# Fitting a minibinder to a c-type cytochrome

The target was a c-type cytochrome from Betaproteobacteria, possibly one domain of it: MALRRVPGRFLGAGLLALAAFGGTAAQAETAPLDARLKAVEADPAQLQLAVNRGRKLANFCANCHGANGNSPTPDTPTLAGQGSQYLLEQMNKFATGQRRDPFMVGLIKAMSDTEKVDAVLFYNQQQVLAQQVDDAAAIQRGKTLFTKVCFRCHGNEGMGQGSIPRVAGQKRGYLVKSITRYRDGTGERIDPLMASNTKFLSNEDITGLAAYLASLR

The starting design was a 93-residue minibinder: MSKPPVDLDELIDEMDEFNERLDRLLKEAGIKMTEALLEALRKFRIESARKFGSFYFDLASSGSSESERRKLLEDRMDAAIDRFMEKVAREFA

Structure prediction before any mutation:
Amino acid sequence: MALRRVPGRFLGAGLLALAAFGGTAAQAETAPLDARLKAVEADPAQLQLAVNRGRKLANFCANCHGANGNSPTPDTPTLAGQGSQYLLEQMNKFATGQRRDPFMVGLIKAMSDTEKVDAVLFYNQQQVLAQQVDDAAAIQRGKTLFTKVCFRCHGNEGMGQGSIPRVAGQKRGYLVKSITRYRDGTGERIDPLMASNTKFLSNEDITGLAAYLASLR
Amino acid sequence: MSKPPVDLDELIDEMDEFNERLDRLLKEAGIKMTEALLEALRKFRIESARKFGSFYFDLASSGSSESERRKLLEDRMDAAIDRFMEKVAREFA
């Protein structure tokens, strides 16, 4: 006969769990926007909440960027499947004059930090719709040049990583416009690394790259 | 708590109502959705979002009240829809 009574000295586990949550929450409140993005992405419940909130905001964005961020026009970028860190960096570039569009500047200044994170995570989760490109010669020229110059940063399939954008499946007109802006250094779009890697491209090189990248999925 | 400098939810809701009204009027008109009409509609939506968004940001920056912003925005939206629907009836009906 032995009834063992356990003393009530096992309350330490609850305190440890609270400390872990408290530390994460406090850092998220004051963290830079990039750190907040990473924290939300790392937590599946928070990611789902952010994506759900971002859907409402995306209804407004869809007027230009299309349903779920698949652009309906040649010159407006597809946002679907884009890297969340790249999107957030581009918002900062609009706000600081490194990328110019007066409407996008006005919109970004109106967005809260929560809305920015929610929007970029919503678009990151969307599927890019395939495009048909009927120019085998341009595609082949673009592929040859991409594998020589672009693939080391943008990846073999043009999927990007971190703040390097996905370019696979992007709109042809947008790609021509953006690469031309980097090459020509007009101040419309400022990135020293892209400028140096595009400065010797001909217009035919640019249209070939755009055809190839738009044909990717 | 406080007063945000711009209420983006207000603009989102107004644009949703604008697009829903436009869709309803097009459906009620019974006009065939040809490729040409779809292109005209897409251009109108893009131009409207940029115009009304920019107008709304200017109004909010000026310190106007929510009721003033809604009224001015809705008056412009109604006028824009009326002009577009007249164009649609003229060119596509």
């Amino acid at each position: 006969m032995a009834l063992r009574r356990v003393p009530g000295r096992f309350l330490g586990a609850g305190l440890l769990a609270l400390a872990a949550f408290g530390g994460t929450a406090a850092q998220a409140e004051t963290a830079p926007l990039d750190a907040r993005l990473k924290a939300v992405e790392a937590d599946p419940a928070q990611l789902q909440l952010a994506v759900n909130r971002g859907r409402k905001l995306a209804n407004f964005c869809a007027n230009c960027h299309g349903a779920n961020g698949n652009s309906p026009t040649p010159d407006t970028p597809t946002l679907a499947g884009q890297g969340s860190q790249y999107l957030l960096e581009q918002m900062n570039k609009f706000a600081t004059g490194q990328r110019r569009d007066p409407f996008m500047v006005g919109l970004i200044k109106a967005m809260s930090d929560t809305e920015k994170v929610d929007a970029v995570l919503f678009y990151n989760q969307q599927q890019v719709l395939a495009q048909q490109v009927d120019d085998a010669a341009a595609i082949q020229r673009g592929k040859t040049l991409f594998t020589k110059v672009c693939f080391r940063c943008h990846g073999n399939e043009g999927m990007g990583q971190g703040s390097i954008p996905r370019v696979a499946g992007q709109k042809r007109g947008y790609l021509v416009k953006s690469i031309t802006r980097y090459r020509d250094g007009t101040g419309e779009r400022i990135d020293p690394l892209m400028a140096s890697n595009t400065k010797f491209l001909s217009n035919e090189d640019i249209t070939g790259l755009a055809a190839y990248l738009a044909s990717l999925r | 708590m406080s007063k945000p400098p711009v209420d983006l939810d207000e603009l989102i809701d107004e644009m949703d109502e604008f697009n829903e009204r436009l869709d309803r009027l097009l459906k009620e008109a019974g006009i065939k959705m040809t490729e040409a009409l779809l292109e005209a509609l897409r251009k109108f939506r893009i131009e409207s979002a940029r115009k009304f968004g920019s107008f709304y940001f200017d109004l909010a920056s000026s310190g106007s009240s929510e009721s003033e912003r809604r009224k001015l925005l809705e008056d412009r939206m109604d006028a824009a829809i009326d002009r577009f629907m007249e164009k649609v009836a003229r060119e596509f009906a």

All structures here came from modelling, and each effect on binding was computed from them, with nothing measured in the lab.

The site combined a hydrophobic patch (target L57, F60, F103, L107, A110 and M111) with polar N63 and a loop carrying P72, T73 and T76. From the binder's first helix, L8, L11, I12 and M15 lay against the patch, while D13 formed a salt bridge with target K56. Its second helix ran from R42, beside the target loop, to F57, back on the patch.

## The first helix and the hydrophobic patch

The first design combined L8K and R42D, which weakened predicted affinity. Binder L8 had rested against target L107, A110 and M111. Lysine kept the last two and formed a salt bridge with target E115, but lost L107, and the contacts of nearby binder V6 and I12 changed too. On the second helix, D42 only grazed target P72 and T73, where arginine had packed. The new charge pair apparently could not repay the lost packing, though either mutation could have been responsible.

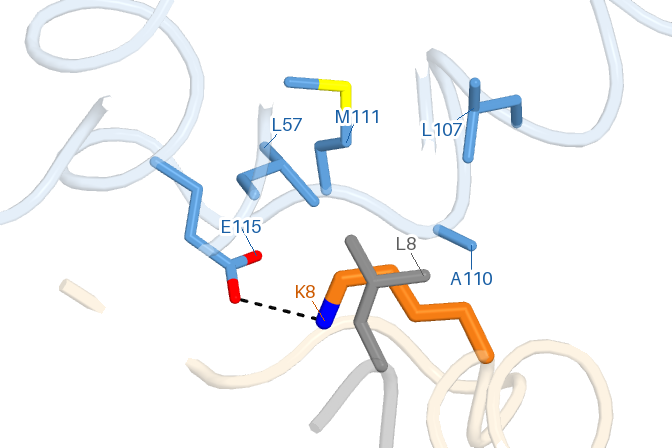
L8K, with the old side chain in gray, the new one in orange, and target residues including L107, A110, M111 and E115 in blue. Throughout, dashed lines are the polar contacts of just the one model drawn; the description keeps to bonds found in a majority of the models.

Predicted binding after L11V was far worse than that of the best design so far, still the starting sequence. Binder L11 had leaned on target F60, and with valine there was no reliable model of the complex. Valine is shorter and less comfortable in a helix, so it may have failed to reach the aromatic ring.

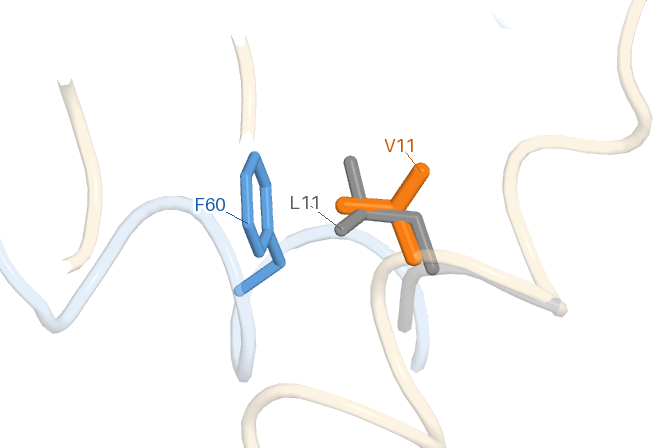
L11V beside target F60.

Applied together, L8N and R42M were predicted to be highly detrimental. The binder could not be placed with confidence, leaving no new contacts to inspect. Putting a polar amide against target L107 and M111 was a plausible cost, but it could not be separated from the change beside target P72 and T73.

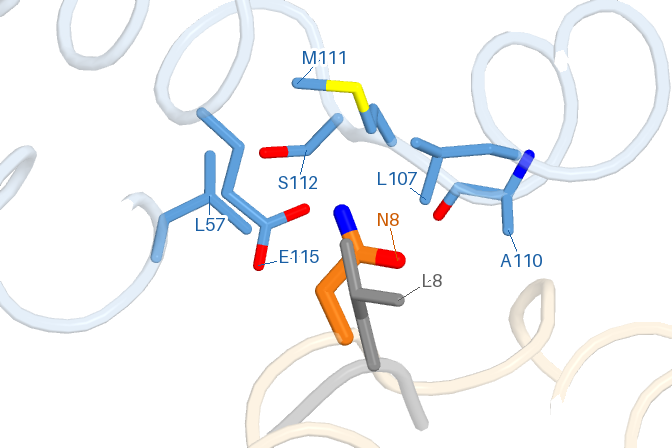
L8N, laid onto the earlier design's pose, near target L57, L107, A110 and M111.

The pair L8V and D13Q sharply weakened predicted affinity. Valine shortened the side chain facing target L107, A110 and M111, while glutamine removed the charge that had paired with target K56. No dependable pose emerged, so this design alone could not show which change mattered.

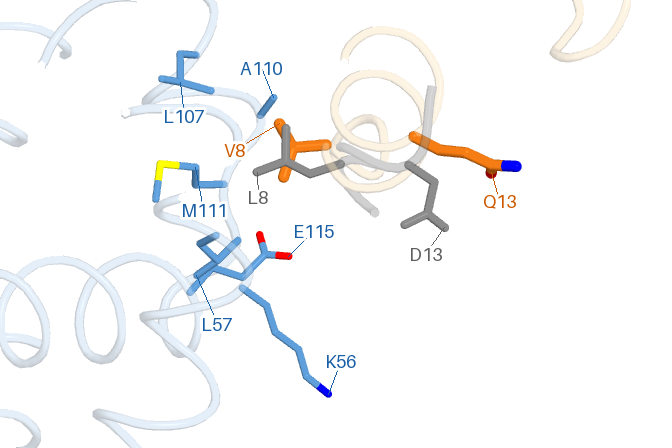
L8V and D13Q with target K56, L57, L107, A110 and M111.

## The second helix along F103 and N63

With S54P, modelled binding fell far below that of the best design so far. Binder S54 had only brushed target F103, yet the mutant had no convincing bound arrangement. Proline lacks the backbone hydrogen that a helix needs for bonding, so it probably distorted the stretch carrying binder R50 and F57.

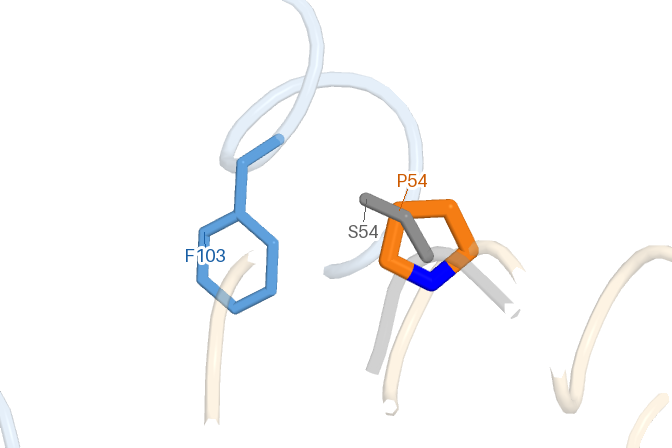
S54P next to target F103.

Combining R42Y with R50P was predicted to do severe harm to binding. Tyrosine held target P72 but let go of T73. Proline still touched target F103, but arginine's salt bridge to target D101 was gone. Binder F57 also lost target F103, and binder P4 replaced V6 against target A110. A lost charge pair and a disturbed helix were likely causes, although the tyrosine was never tested alone.

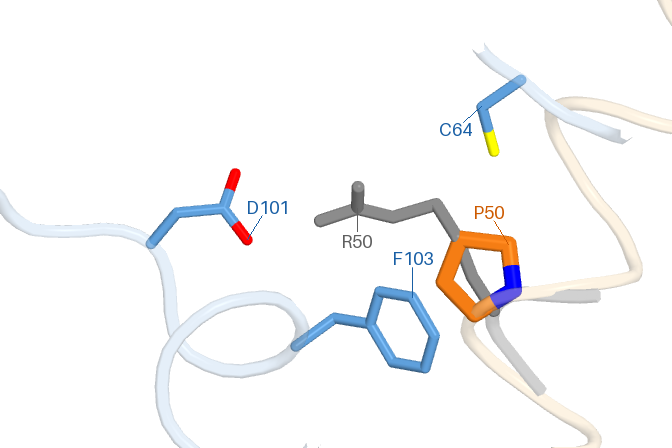
R50P with target C64, D101 and F103.

G53M greatly reduced computed affinity. Binder G53 had made only glancing contact with target F103, and the methionine version could not be positioned reliably. The helix may pass so close to the target here that a long side chain has nowhere to go.

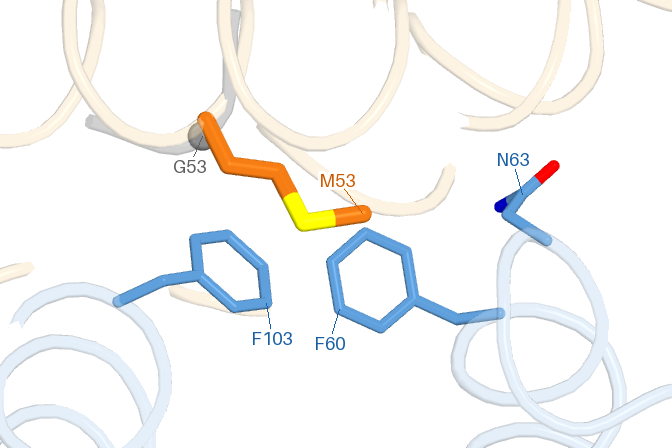
G53M among target F60, N63 and F103.

After D16G and A49R, binding was expected to be far worse than for the best design so far. Binder D16 had scarcely met target N59, whereas A49 had sat against target N63. Without a trustworthy new pose, two explanations stayed open: arginine may have crowded a tight spot, or glycine may have loosened the first helix.

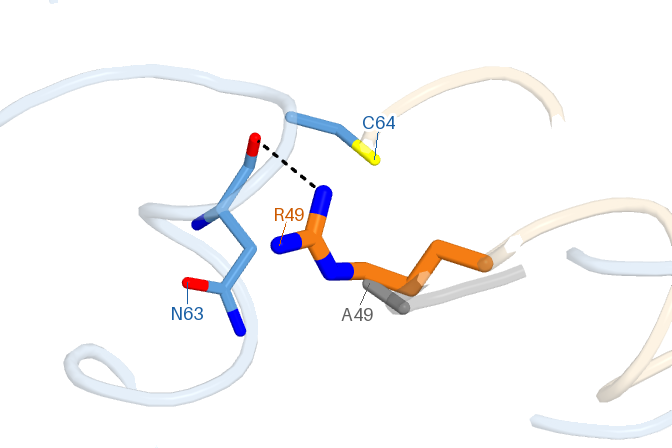
A49R beside target N63 and C64.

## The L107 patch, the P72 loop and N63 between them

L8I with D16A was predicted to be roughly neutral, and the starting design was kept. Isoleucine held target L107 and traded A110 and M111 for L57, while alanine gave up a faint contact with target N59. A hydrophobic side chain of leucine's size seemed an acceptable substitute at position 8, and the aspartate at 16 looked dispensable.

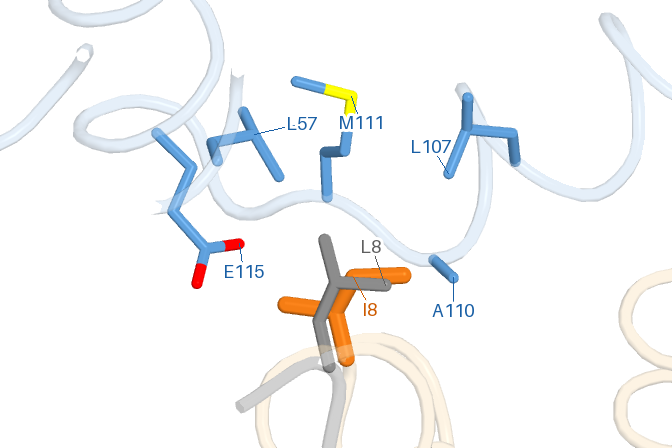
L8I among target L57, L107, A110 and M111.

R42A improved predicted affinity and was carried forward. Arginine had lain against target P72 and T73, whereas alanine touched only P72, so the contacts did not explain the gain. Perhaps a long, charged side chain was costly to hold against this loop, or alanine steadied the helix.

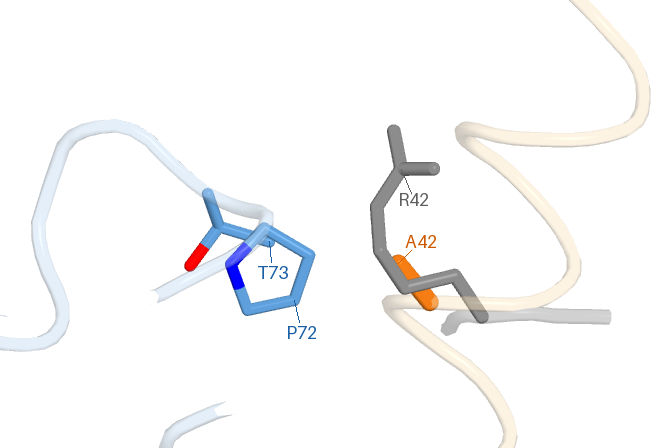
R42A beside target P72 and T73.

Adding L8D made modelled binding far worse than that of the best design so far. Leucine's packing against target L107, A110 and M111 gave way to a complex too uncertain to interpret. Aspartate is short, charged and expensive to take out of water, which probably made it a poor partner for this greasy surface.

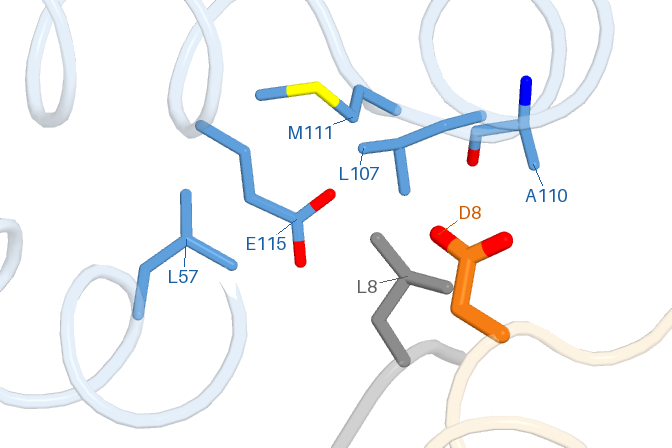
L8D near target L107, A110, M111 and E115.

Applied to the same binder, A49S was predicted to be detrimental. Alanine had packed against target N63, but serine only skimmed N63, C64 and F103. Its hydroxyl gained no hydrogen bond to the target, suggesting that a small nonpolar group suited this spot better.

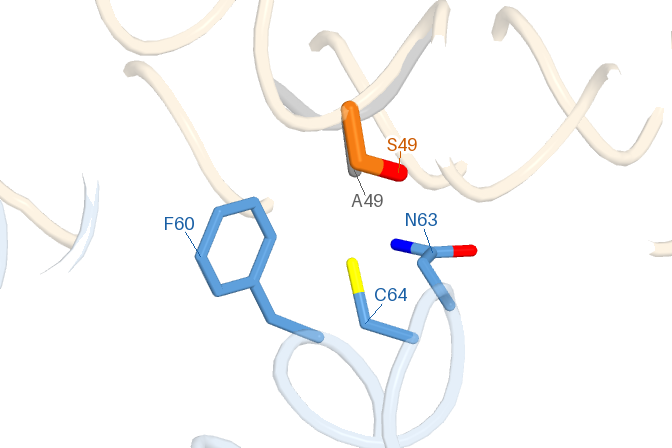
A49S with target F60, N63 and C64.

Together, A42W and K43E raised predicted affinity, and both were kept. Tryptophan retained alanine's contact with target P72 and also reached N63, while neither residue at binder position 43 touched the target consistently. A broad ring spanning more surface was an appealing explanation, but the charge reversal could also have contributed.

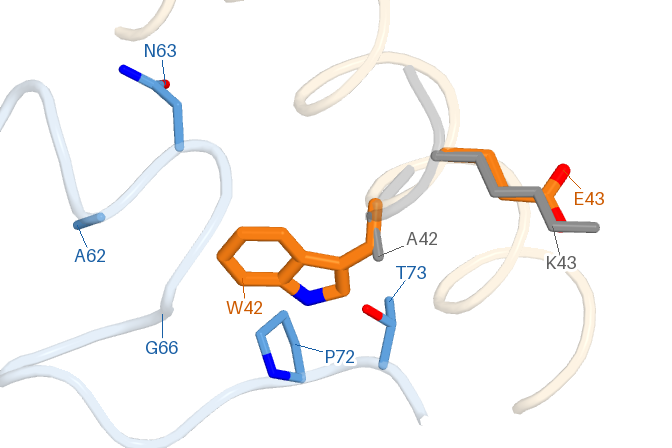
A42W and K43E near target N63, G66, P72 and T73.

## The charged edge around K56

Predicted binding after P5G and D9R was on par with the best design so far, and neither was adopted. Binder position 5 made no lasting target contact in either form. Replacing D9 removed a negative charge near target E115, but arginine found no steady partner, and binder I12 and D13 both lost target K56. These effects may have cancelled, or each may have been small.

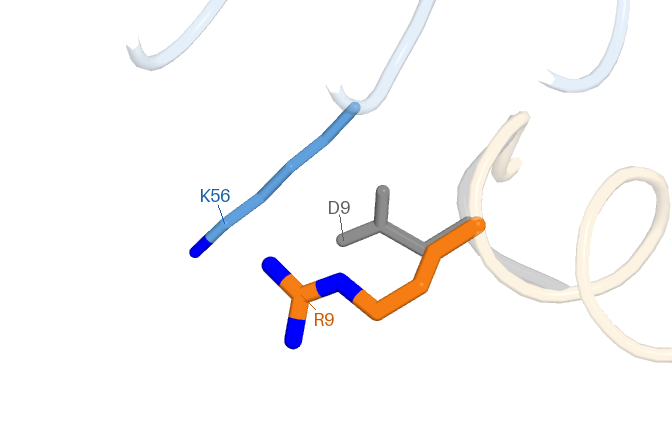
D9R with target K56.

D13E was predicted to be about neutral and was not kept. The longer glutamate preserved the charge but lost the salt bridge to target K56. That pairing therefore seemed to add little, as is common for salt bridges exposed to water.

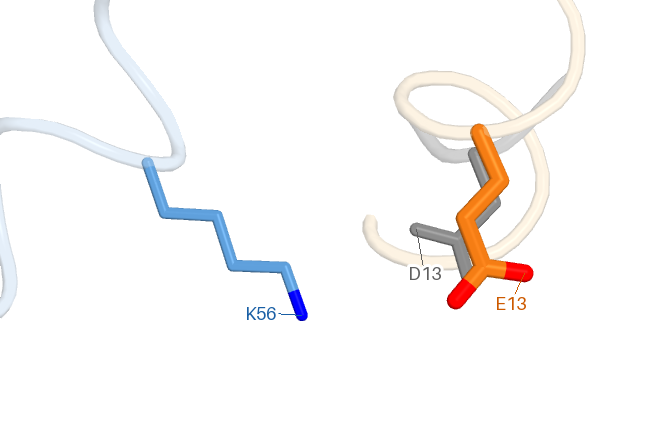
D13E with target K56.

## Around C64 and T76

E39M with I46K improved predicted affinity, and both mutations were retained. Binder E39 had made no steady contact, and methionine only brushed target P72 and T73. I46 had packed against target C64 and T73. Lysine kept C64, lost T73 and gained a hydrogen bond to T76, while its backbone hydrogen-bonded to that of target N63. Lysine's greasy stem and polar tip may suit this mixed surface, though neither mutation was tested alone.

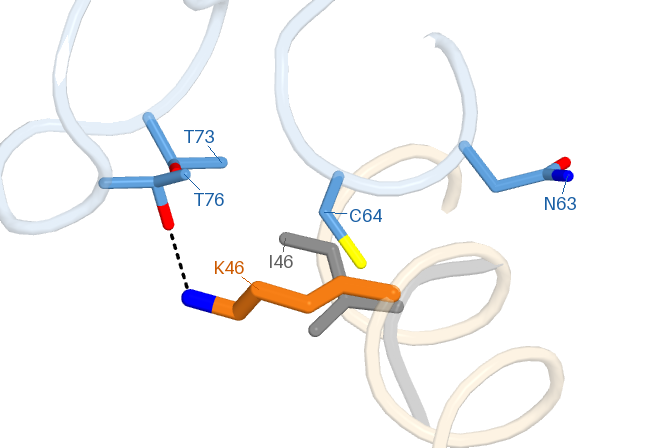
I46K among target N63, C64, T73 and T76.

## What this target wants from a binder

The best design overall carried E39M, R42W, K43E and I46K, and was predicted to bind far better than the start: MSKPPVDLDELIDEMDEFNERLDRLLKEAGIKMTEALLMALWEFRKESARKFGSFYFDLASSGSSESERRKLLEDRMDAAIDRFMEKVAREFA

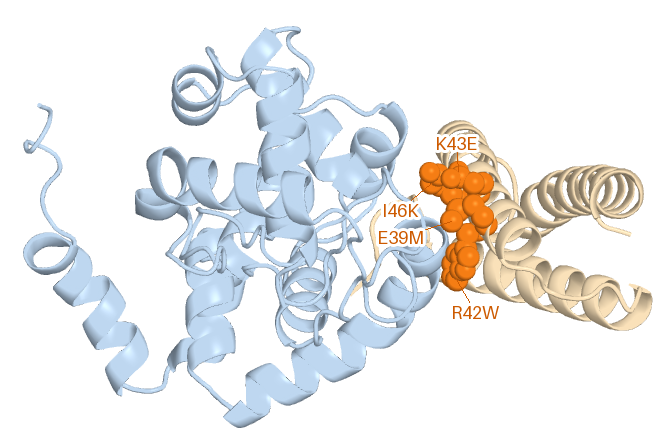
The final complex, with the target in pale blue, the binder in pale orange and the side chains changed from the start as orange spheres.

The predictions favored hydrophobic cover for the target's patch, supplied by binder L8, L11, I12, M15 and F57. Position 8 did best with leucine or isoleucine, and every design with a shorter, polar or charged residue there fared worse. Position 11 preferred leucine to valine. The charges at binder positions 9, 13 and 16 appeared to matter less.

The predicted gains came where the second helix met target N63 and the P72 loop. The favored combination had tryptophan at binder position 42 and a hydrogen-bonding lysine at 46, alongside M39 and E43. Farther along, the models favored keeping A49 and G53 small and leaving R50 paired with target D101. They argued against bulk at 53, a polar or large residue at 49, and proline within this helix.